User: The target is a DUF2693 domain-containing protein: MSKQILTDKETKHFLMKAFGCTQQFVWQALTFRRDSETARRIRVLALKRGGKLVDGYVPKCETTHEEVEKTMTQTFGPRVKLVVDKETGDVSVYVDGQLKDSYKNITVPDLMQLQGEVQLMAAAL

The starting minibinder is: GRYRINLLPPQFIKNKAERLRAIRENIRPLRRFLAEEKDPKVKRFFRKLIAGYKAMYARTLAQ

This is the structural model for those sequences.
């Protein structure tokens, strides 16, 4: 059984245009045969457009509240987390321990959108 | 202290009844945290987050 993201032909053509890449590269990305930043971005976008993850695991969200630090940390499997400063609303997103994105004073609707995008990113790794 | 919650983000749950249940389960511990919290900035964070989940619940119910 091989991990992959199933999409229709229209989505595959859209991905080719959006990333300026070949059909073979899209296929390599969607079948997890290529592990580059571009390939991961292709997988995230495919999932956002309704692609179906087959023979893979979508990481569950675990939330930890730290009272002294006043943080809310959400992990999405072993490689991805986001950390919310509950006093400021600042958010940091980490992949493999590296800061990848940060947001100042996030609104709750934007935080909820970000949680979904981070979960998709974790599924696409 | 440290408190761990293992909850799925409700917005990705397709089944209406399951999504409504998940939203309620996300709200429940937040209400306890809000009641126990003394820092006004952190209380504000919890109030905003609860309000966000309540709005999601209302939108889901109307579908």
């Amino acid at each position: 059984m091989s991990k992959q993201i199933l999409t229709d032909k229209e989505t595959k053509h859209f991905l080719m245009k959006a990333f300026g890449c070949t059909q073979q590269f899209v296929w390599q990305a969607l079948t997890f045969r290529r592990d580059s930043e571009t390939a991961r971005r292709i997988r995230v976008l495919a999932l956002k457009r309704g692609g179906k993850l087959v023979d893979g695991y979508v990481p569950k969200c675990e939330t930890t509240h730290e009272e002294v630090e006043k943080t809310m940390t959400q992990t999405f499997g072993p490689r991805v987390k986001l950390v919310v400063d509950k006093e400021t609303g600042d958010v940091s997103v980490y992949v493999d321990g590296q800061l990848k994105d940060s947001y100042k004073n996030i609104t709750v609707p934007d935080l909820m959108q970000l949680q979904g995008e981070v979960q998709l990113m974790a599924a696409a790794l | 202290g440290r408190y761990r919650i293992n909850l799925l983000p409700p917005q990705f749950i397709k089944n209406k009844a399951e999504r409504l249940r998940a939203i309620r389960e996300n709200i429940r511990p937040l209400r306890r945290f809000l009641a126990e919290e003394k820092d006004p900035k952190v209380k504000r964070f919890f109030r905003k987050l609860i309000a966000g989940y309540k709005a999601m619940y209302a939108r889901t119910l109307a579908q």

Reply: Every structure and effect here is computed rather than measured, resting on how a structure prediction model rates the interface.

User: What happens on changing binder phenylalanine 33 to valine and leucine 49 to phenylalanine?

Reply: Phe33, in the binder's first helix, rests against target His65, while Leu49, in the second, grazes target Met72, Val108 and Met112. Predicted affinity is far lower, so the starting design remains the parent. No reliable pose emerges. A ring at 49 may crowd the interface, but either mutation could be responsible.

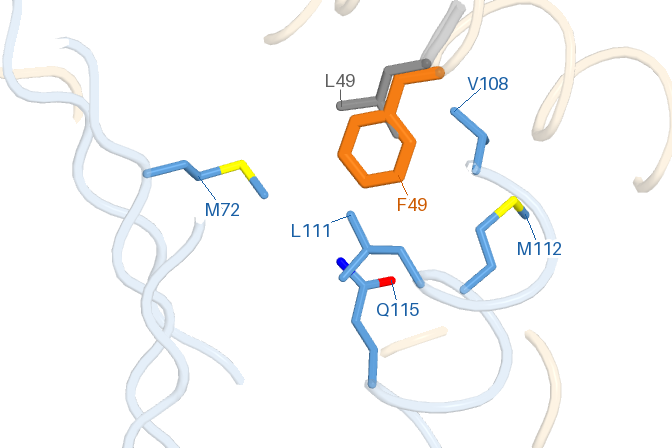
Leucine 49 to phenylalanine near target Met72, Val108 and Met112, with the old side chain gray, the new one orange and target residues blue. The close-ups each come from a single predicted structure, whose polar contacts are dashed; the description keeps to bonds found in a majority of the models.

User: What about leucine 30 to serine with phenylalanine 46 to serine?

Reply: In the binder's helices, Leu30 brushes target His65, and Phe46 lies against target His65 and Lys86. Predicted binding is reduced, and the parent stays. Neither serine keeps a steady contact, and binder Glu37 replaces Asp39 in the salt bridge to target Lys70. Lost nonpolar packing is the likely cost.

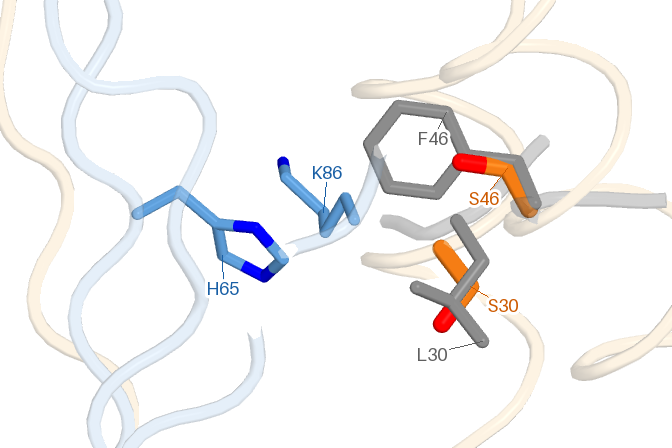
Phenylalanine 46 to serine and leucine 30 to serine, with target His65 and Lys86.

User: And tyrosine 3 to arginine with lysine 48 to glutamine?

Reply: Tyr3, on the binder's strand, pairs its backbone with target His65, and helical Lys48 skims target Val108. Predicted binding is essentially unchanged, so neither is kept. Arg3 adds a salt bridge to target Glu67, perhaps too exposed to water to matter, and the earlier contacts persist.

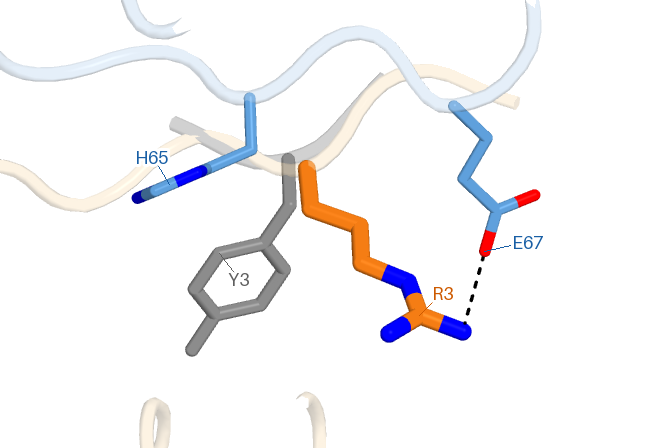
Tyrosine 3 to arginine, with target His65 and Glu67.

User: How does proline 9 to methionine fare with aspartate 39 to glutamate?

Reply: Both sit in binder loops, Pro9 touching target Cys61 and Asp39 forming a salt bridge with target Lys70. Predicted affinity is about the same, and the parent stands. Met9 also reaches target Gln115, while Glu39 gives up the bridge to binder Glu37, which may compensate.

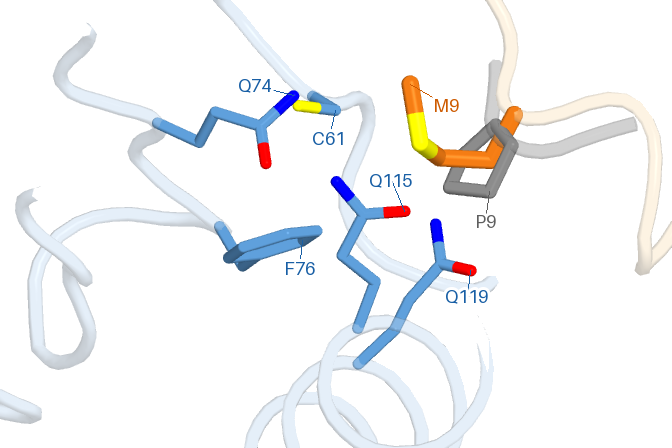
Proline 9 to methionine, with target Cys61, Phe76 and Gln115.

User: What of phenylalanine 45 to aspartate and phenylalanine 46 to leucine?

Reply: From the binder's second helix, Phe45 covers target Met72, Val84 and Lys86, and Phe46 meets target His65 and Lys86. Predicted affinity decreases sharply, and the candidate is dropped. It has no dependable pose. Putting a charge against a largely nonpolar patch is a plausible cause, though the smaller residue at 46 may contribute.

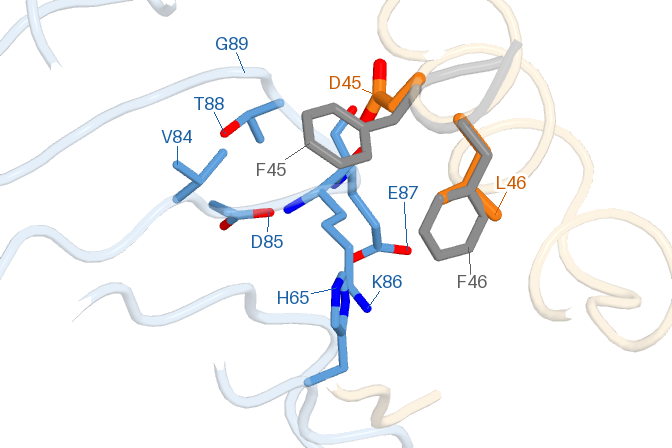
Phenylalanine 45 to aspartate and phenylalanine 46 to leucine, overlaid on the parent's pose near target His65, Val84 and Lys86.

User: And arginine 4 to threonine with phenylalanine 45 to valine?

Reply: Strand residue Arg4 lightly contacts target Glu62, Thr63 and Thr64, and Phe45 occupies the patch just described. This pair is expected to hurt greatly and is not kept. The binder cannot be placed with confidence. Valine may be too short for the patch and suits helices poorly, but its effect is not isolated.

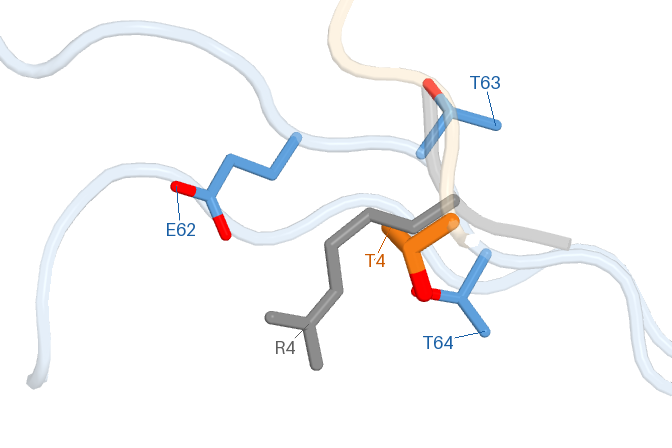
Arginine 4 to threonine, overlaid on the parent's pose beside target Glu62, Thr63 and Thr64.

User: What about leucine 7 to glutamate and proline 9 to leucine?

Reply: Both binder loop residues meet target Cys61, Leu7 through a backbone hydrogen bond and Pro9 through packing. Predicted affinity is higher, making this candidate the parent. Glu7 retains the hydrogen bond, and Leu9 touches target Phe76 as well as Cys61. That added hydrophobic contact may explain the gain, although the mutations act together.

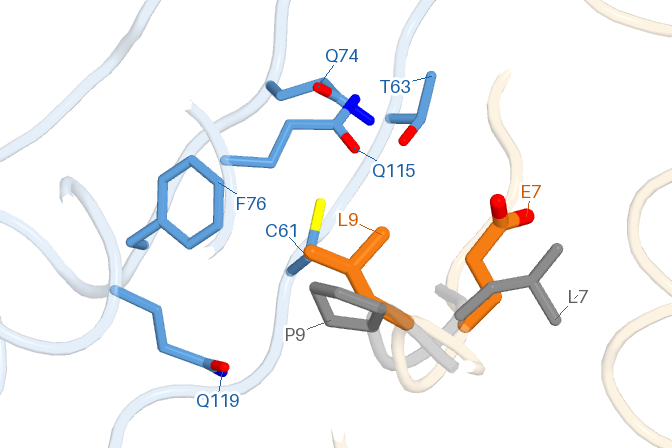
Proline 9 to leucine and leucine 7 to glutamate, with target Cys61, Thr63 and Phe76.

User: What follows from glutamate 7 to leucine with leucine 8 to proline?

Reply: Binder Glu7 has that backbone bond to target Cys61, while Leu8 has no lasting target contact. Predicted binding is improved, and both mutations join Leu9 in the new parent. The restored Leu7 only grazes Cys61 and Pro8 makes no steady contact, so the contacts do not explain this. Proline might stiffen the loop favorably.

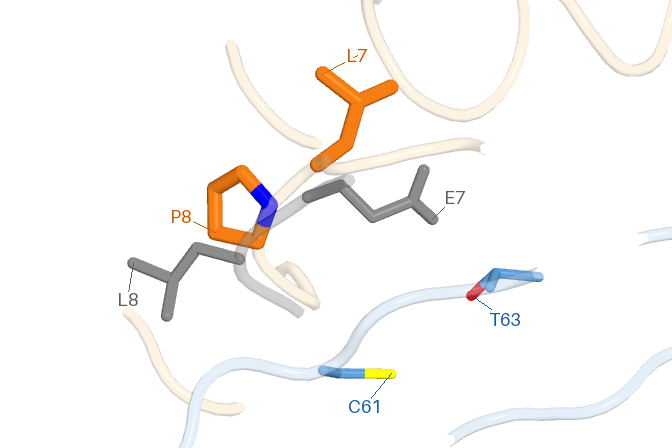
Glutamate 7 to leucine and leucine 8 to proline, with target Cys61 and Thr63.

User: And leucine 9 to alanine with leucine 49 to lysine?

Reply: Binder Leu9 now nestles against target Cys61, Phe76 and Gln115, and Leu49 skims target Met72, Val108 and Met112. Predicted binding is greatly reduced, so the parent stays. Without a trustworthy pose the cause is uncertain, but alanine probably sacrifices loop packing while lysine brings charge into nonpolar surroundings.

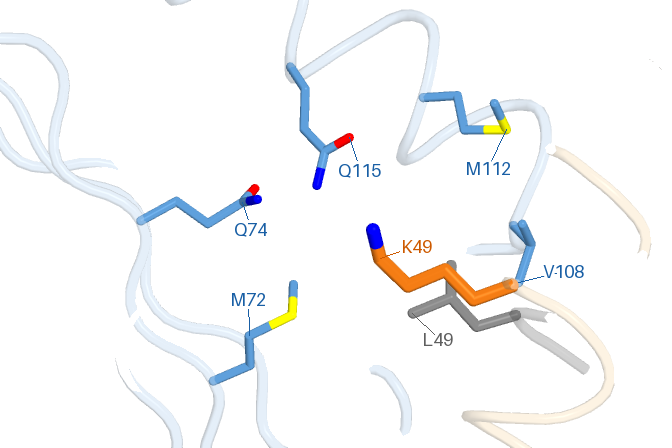
Leucine 49 to lysine, with target Met72, Val108 and Met112.

User: How about tyrosine 3 to proline and phenylalanine 12 to histidine?

Reply: Binder Tyr3 pairs with target His65 and leans on Glu67, while loop residue Phe12 lies over target Gln115, Gly116 and Gln119. Predicted affinity holds roughly level, and neither is adopted. Proline, lacking an amide hydrogen, loses the His65 pairing, and binder Gly1 loses its bonds to Glu67. His12 hydrogen-bonds to the Gly116 backbone, possibly offsetting those losses.

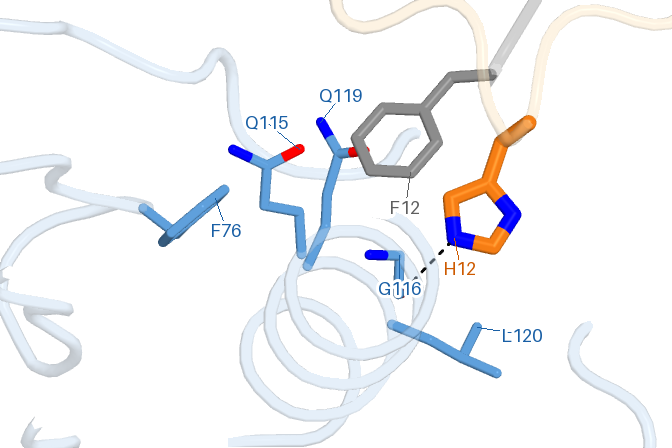
Phenylalanine 12 to histidine, with target Gln115, Gly116 and Gln119.

User: What about arginine 4 to histidine with phenylalanine 45 to leucine?

Reply: Binder Arg4 brushes target Thr63 and Thr64, and Phe45 spans target Met72, Val84 and Lys86. Predicted binding is about unchanged, leaving the parent in place. Leu45 retains only Lys86, while His4 hydrogen-bonds to target Glu62 and Thr64. Leucine may be an adequate hydrophobic substitute, or the new bonds may mask a loss.

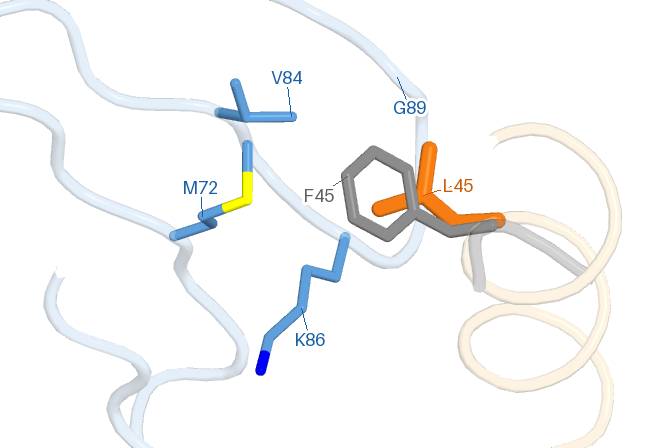
Phenylalanine 45 to leucine, with target Met72, Val84 and Lys86.

User: And tyrosine 3 to arginine with isoleucine 5 to phenylalanine?

Reply: These binder strand residues make backbone bonds to target His65 and Thr63 respectively, and Tyr3 also touches Glu67. Predicted affinity is similar, so the parent continues. Both bonds survive, Arg3 forms a salt bridge with Glu67, and Phe5 lies against Thr63 and His65. Extra side-chain contacts here seem to add little.

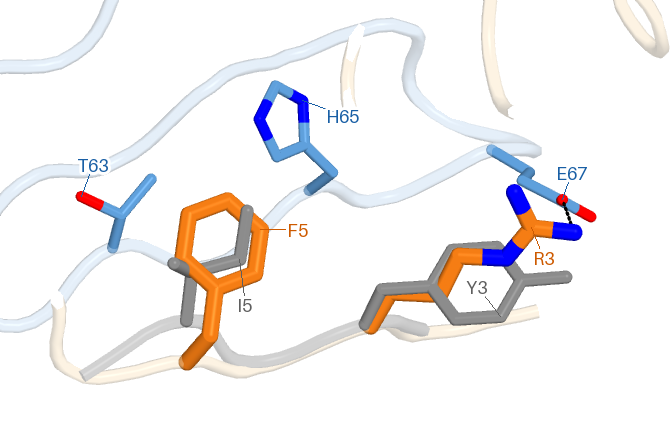
Tyrosine 3 to arginine and isoleucine 5 to phenylalanine, with target Thr63, His65 and Glu67.

User: What happens with leucine 49 to aspartate and glycine 52 to asparagine?

Reply: Both lie in the binder's second helix, just reaching target Val108 and Met112, with Leu49 also near Met72. Predicted affinity is much lower, and both are discarded. Asp49 makes only faint contact, while Asn52 presses on target Val108, Pro109 and Met112. Burying a charge, crowding the space that glycine leaves, or both could be the cause.

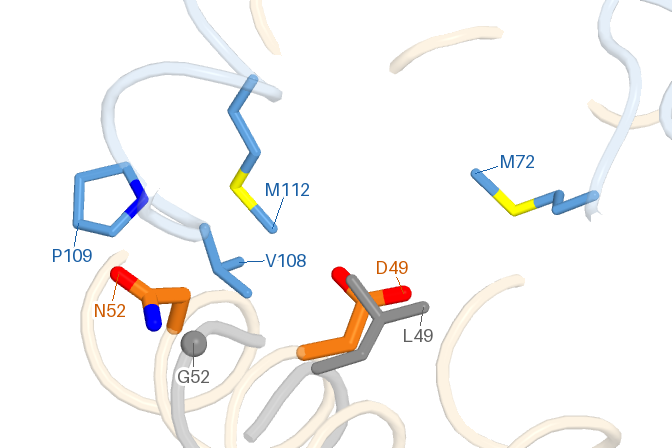
Glycine 52 to asparagine and leucine 49 to aspartate, with target Met72, Val108, Pro109 and Met112.

User: And arginine 2 to valine with glycine 52 to leucine?

Reply: Strand residue Arg2 lies along target Thr64 and forms a salt bridge with Glu66, while binder Gly52 faces target Val108 and Met112. These mutations are expected to hurt badly, so the parent stays. Val2 loses the bridge, Leu52 contacts target Val108, Pro109 and Met112, and binder Gln11 loses its hydrogen bond to the Met112 backbone. Bulk at 52 may shift the binder, though the missing bridge could also matter.

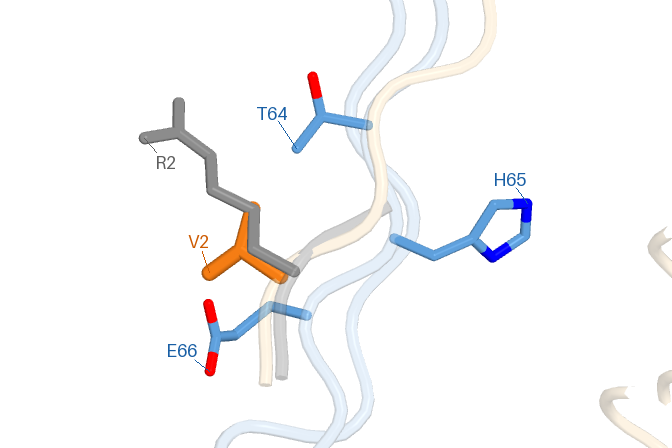
Arginine 2 to valine, with target Thr64, His65 and Glu66.

User: What about phenylalanine 12 to threonine and phenylalanine 46 to tyrosine?

Reply: Binder Phe12 covers target Gln115, Gly116 and Gln119, and Phe46 touches target His65 and Lys86. Predicted affinity increases, and this candidate becomes the parent. Tyr46 both rests against Lys86 and hydrogen-bonds to it. Thr12 makes little contact, but binder Leu9 gains packing with target Gln119, and binder Gln11 with target Met112. The added hydroxyl on the ring, a resettled loop or both may be responsible.

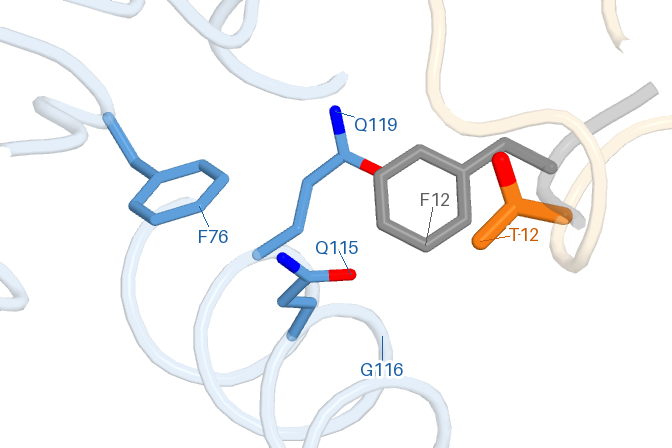
Phenylalanine 12 to threonine, with target Gln115, Gly116 and Gln119.

User: And phenylalanine 33 to isoleucine with lysine 41 to tyrosine?

Reply: From the binder's helices, Phe33 meets target His65 and Lys41 meets target Glu87. Predicted binding is effectively unchanged, and neither is retained. Each replacement keeps its partner, which may explain the tolerance. New contacts from binder Tyr3, Ile5 and Tyr46 to His65 bring no evident benefit.

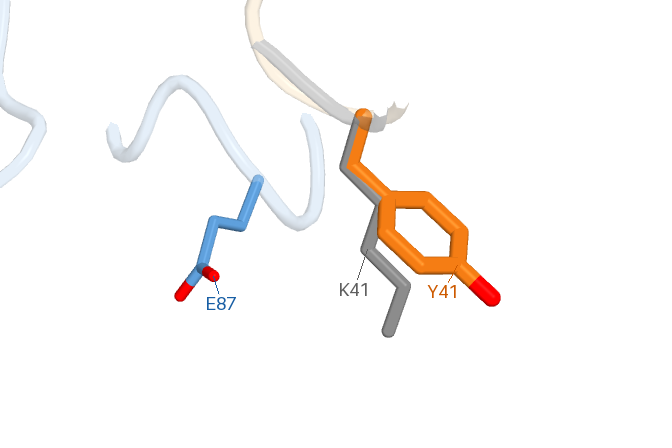
Lysine 41 to tyrosine, with target Glu87.

User: Which candidate is best overall?

Reply: It carries leucine 8 to proline, proline 9 to leucine, phenylalanine 12 to threonine and phenylalanine 46 to tyrosine, and its predicted affinity is far higher than the starting design's.

Its sequence is: GRYRINLPLPQTIKNKAERLRAIRENIRPLRRFLAEEKDPKVKRFYRKLIAGYKAMYARTLAQ

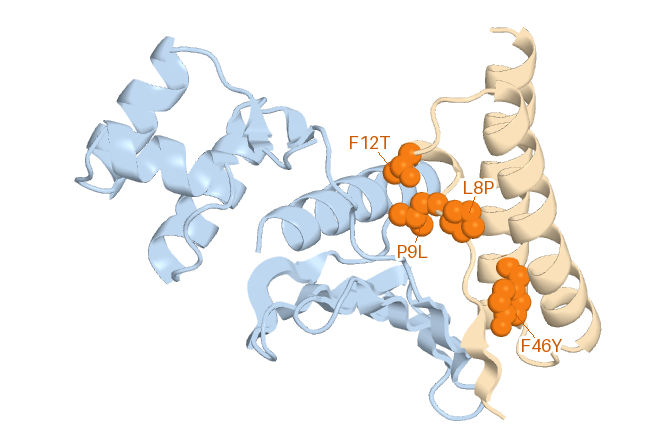
The whole final complex, with the target pale blue, the binder pale orange and side chains that differ from the start as orange spheres.

User: What does this target want from a binder?

Reply: The predictions favor a binder strand whose backbone pairs with target Thr63, His65 and Glu67, with Arg2 reaching target Glu66 and some freedom in side chains 3 to 5. In the following loop they favor Pro8, leucine at 9 against target Cys61 and Phe76, and Gln11 bonding to target Met112 and Gln115. Position 12 need not be aromatic.

On the binder's second helix, they favor a sizable hydrophobic residue at 45 facing target Met72, Val84 and Lys86, tyrosine at 46 beside Lys86, and Tyr53 and Met56 against target Met112. Binder Leu49 and Gly52 seem worth preserving despite their light contacts.

Because the mutations come in pairs, individual blame is an inference, but the predictions argue against charge or a ring at 49, bulk at 52, and small or charged residues at 45 or small ones at 46.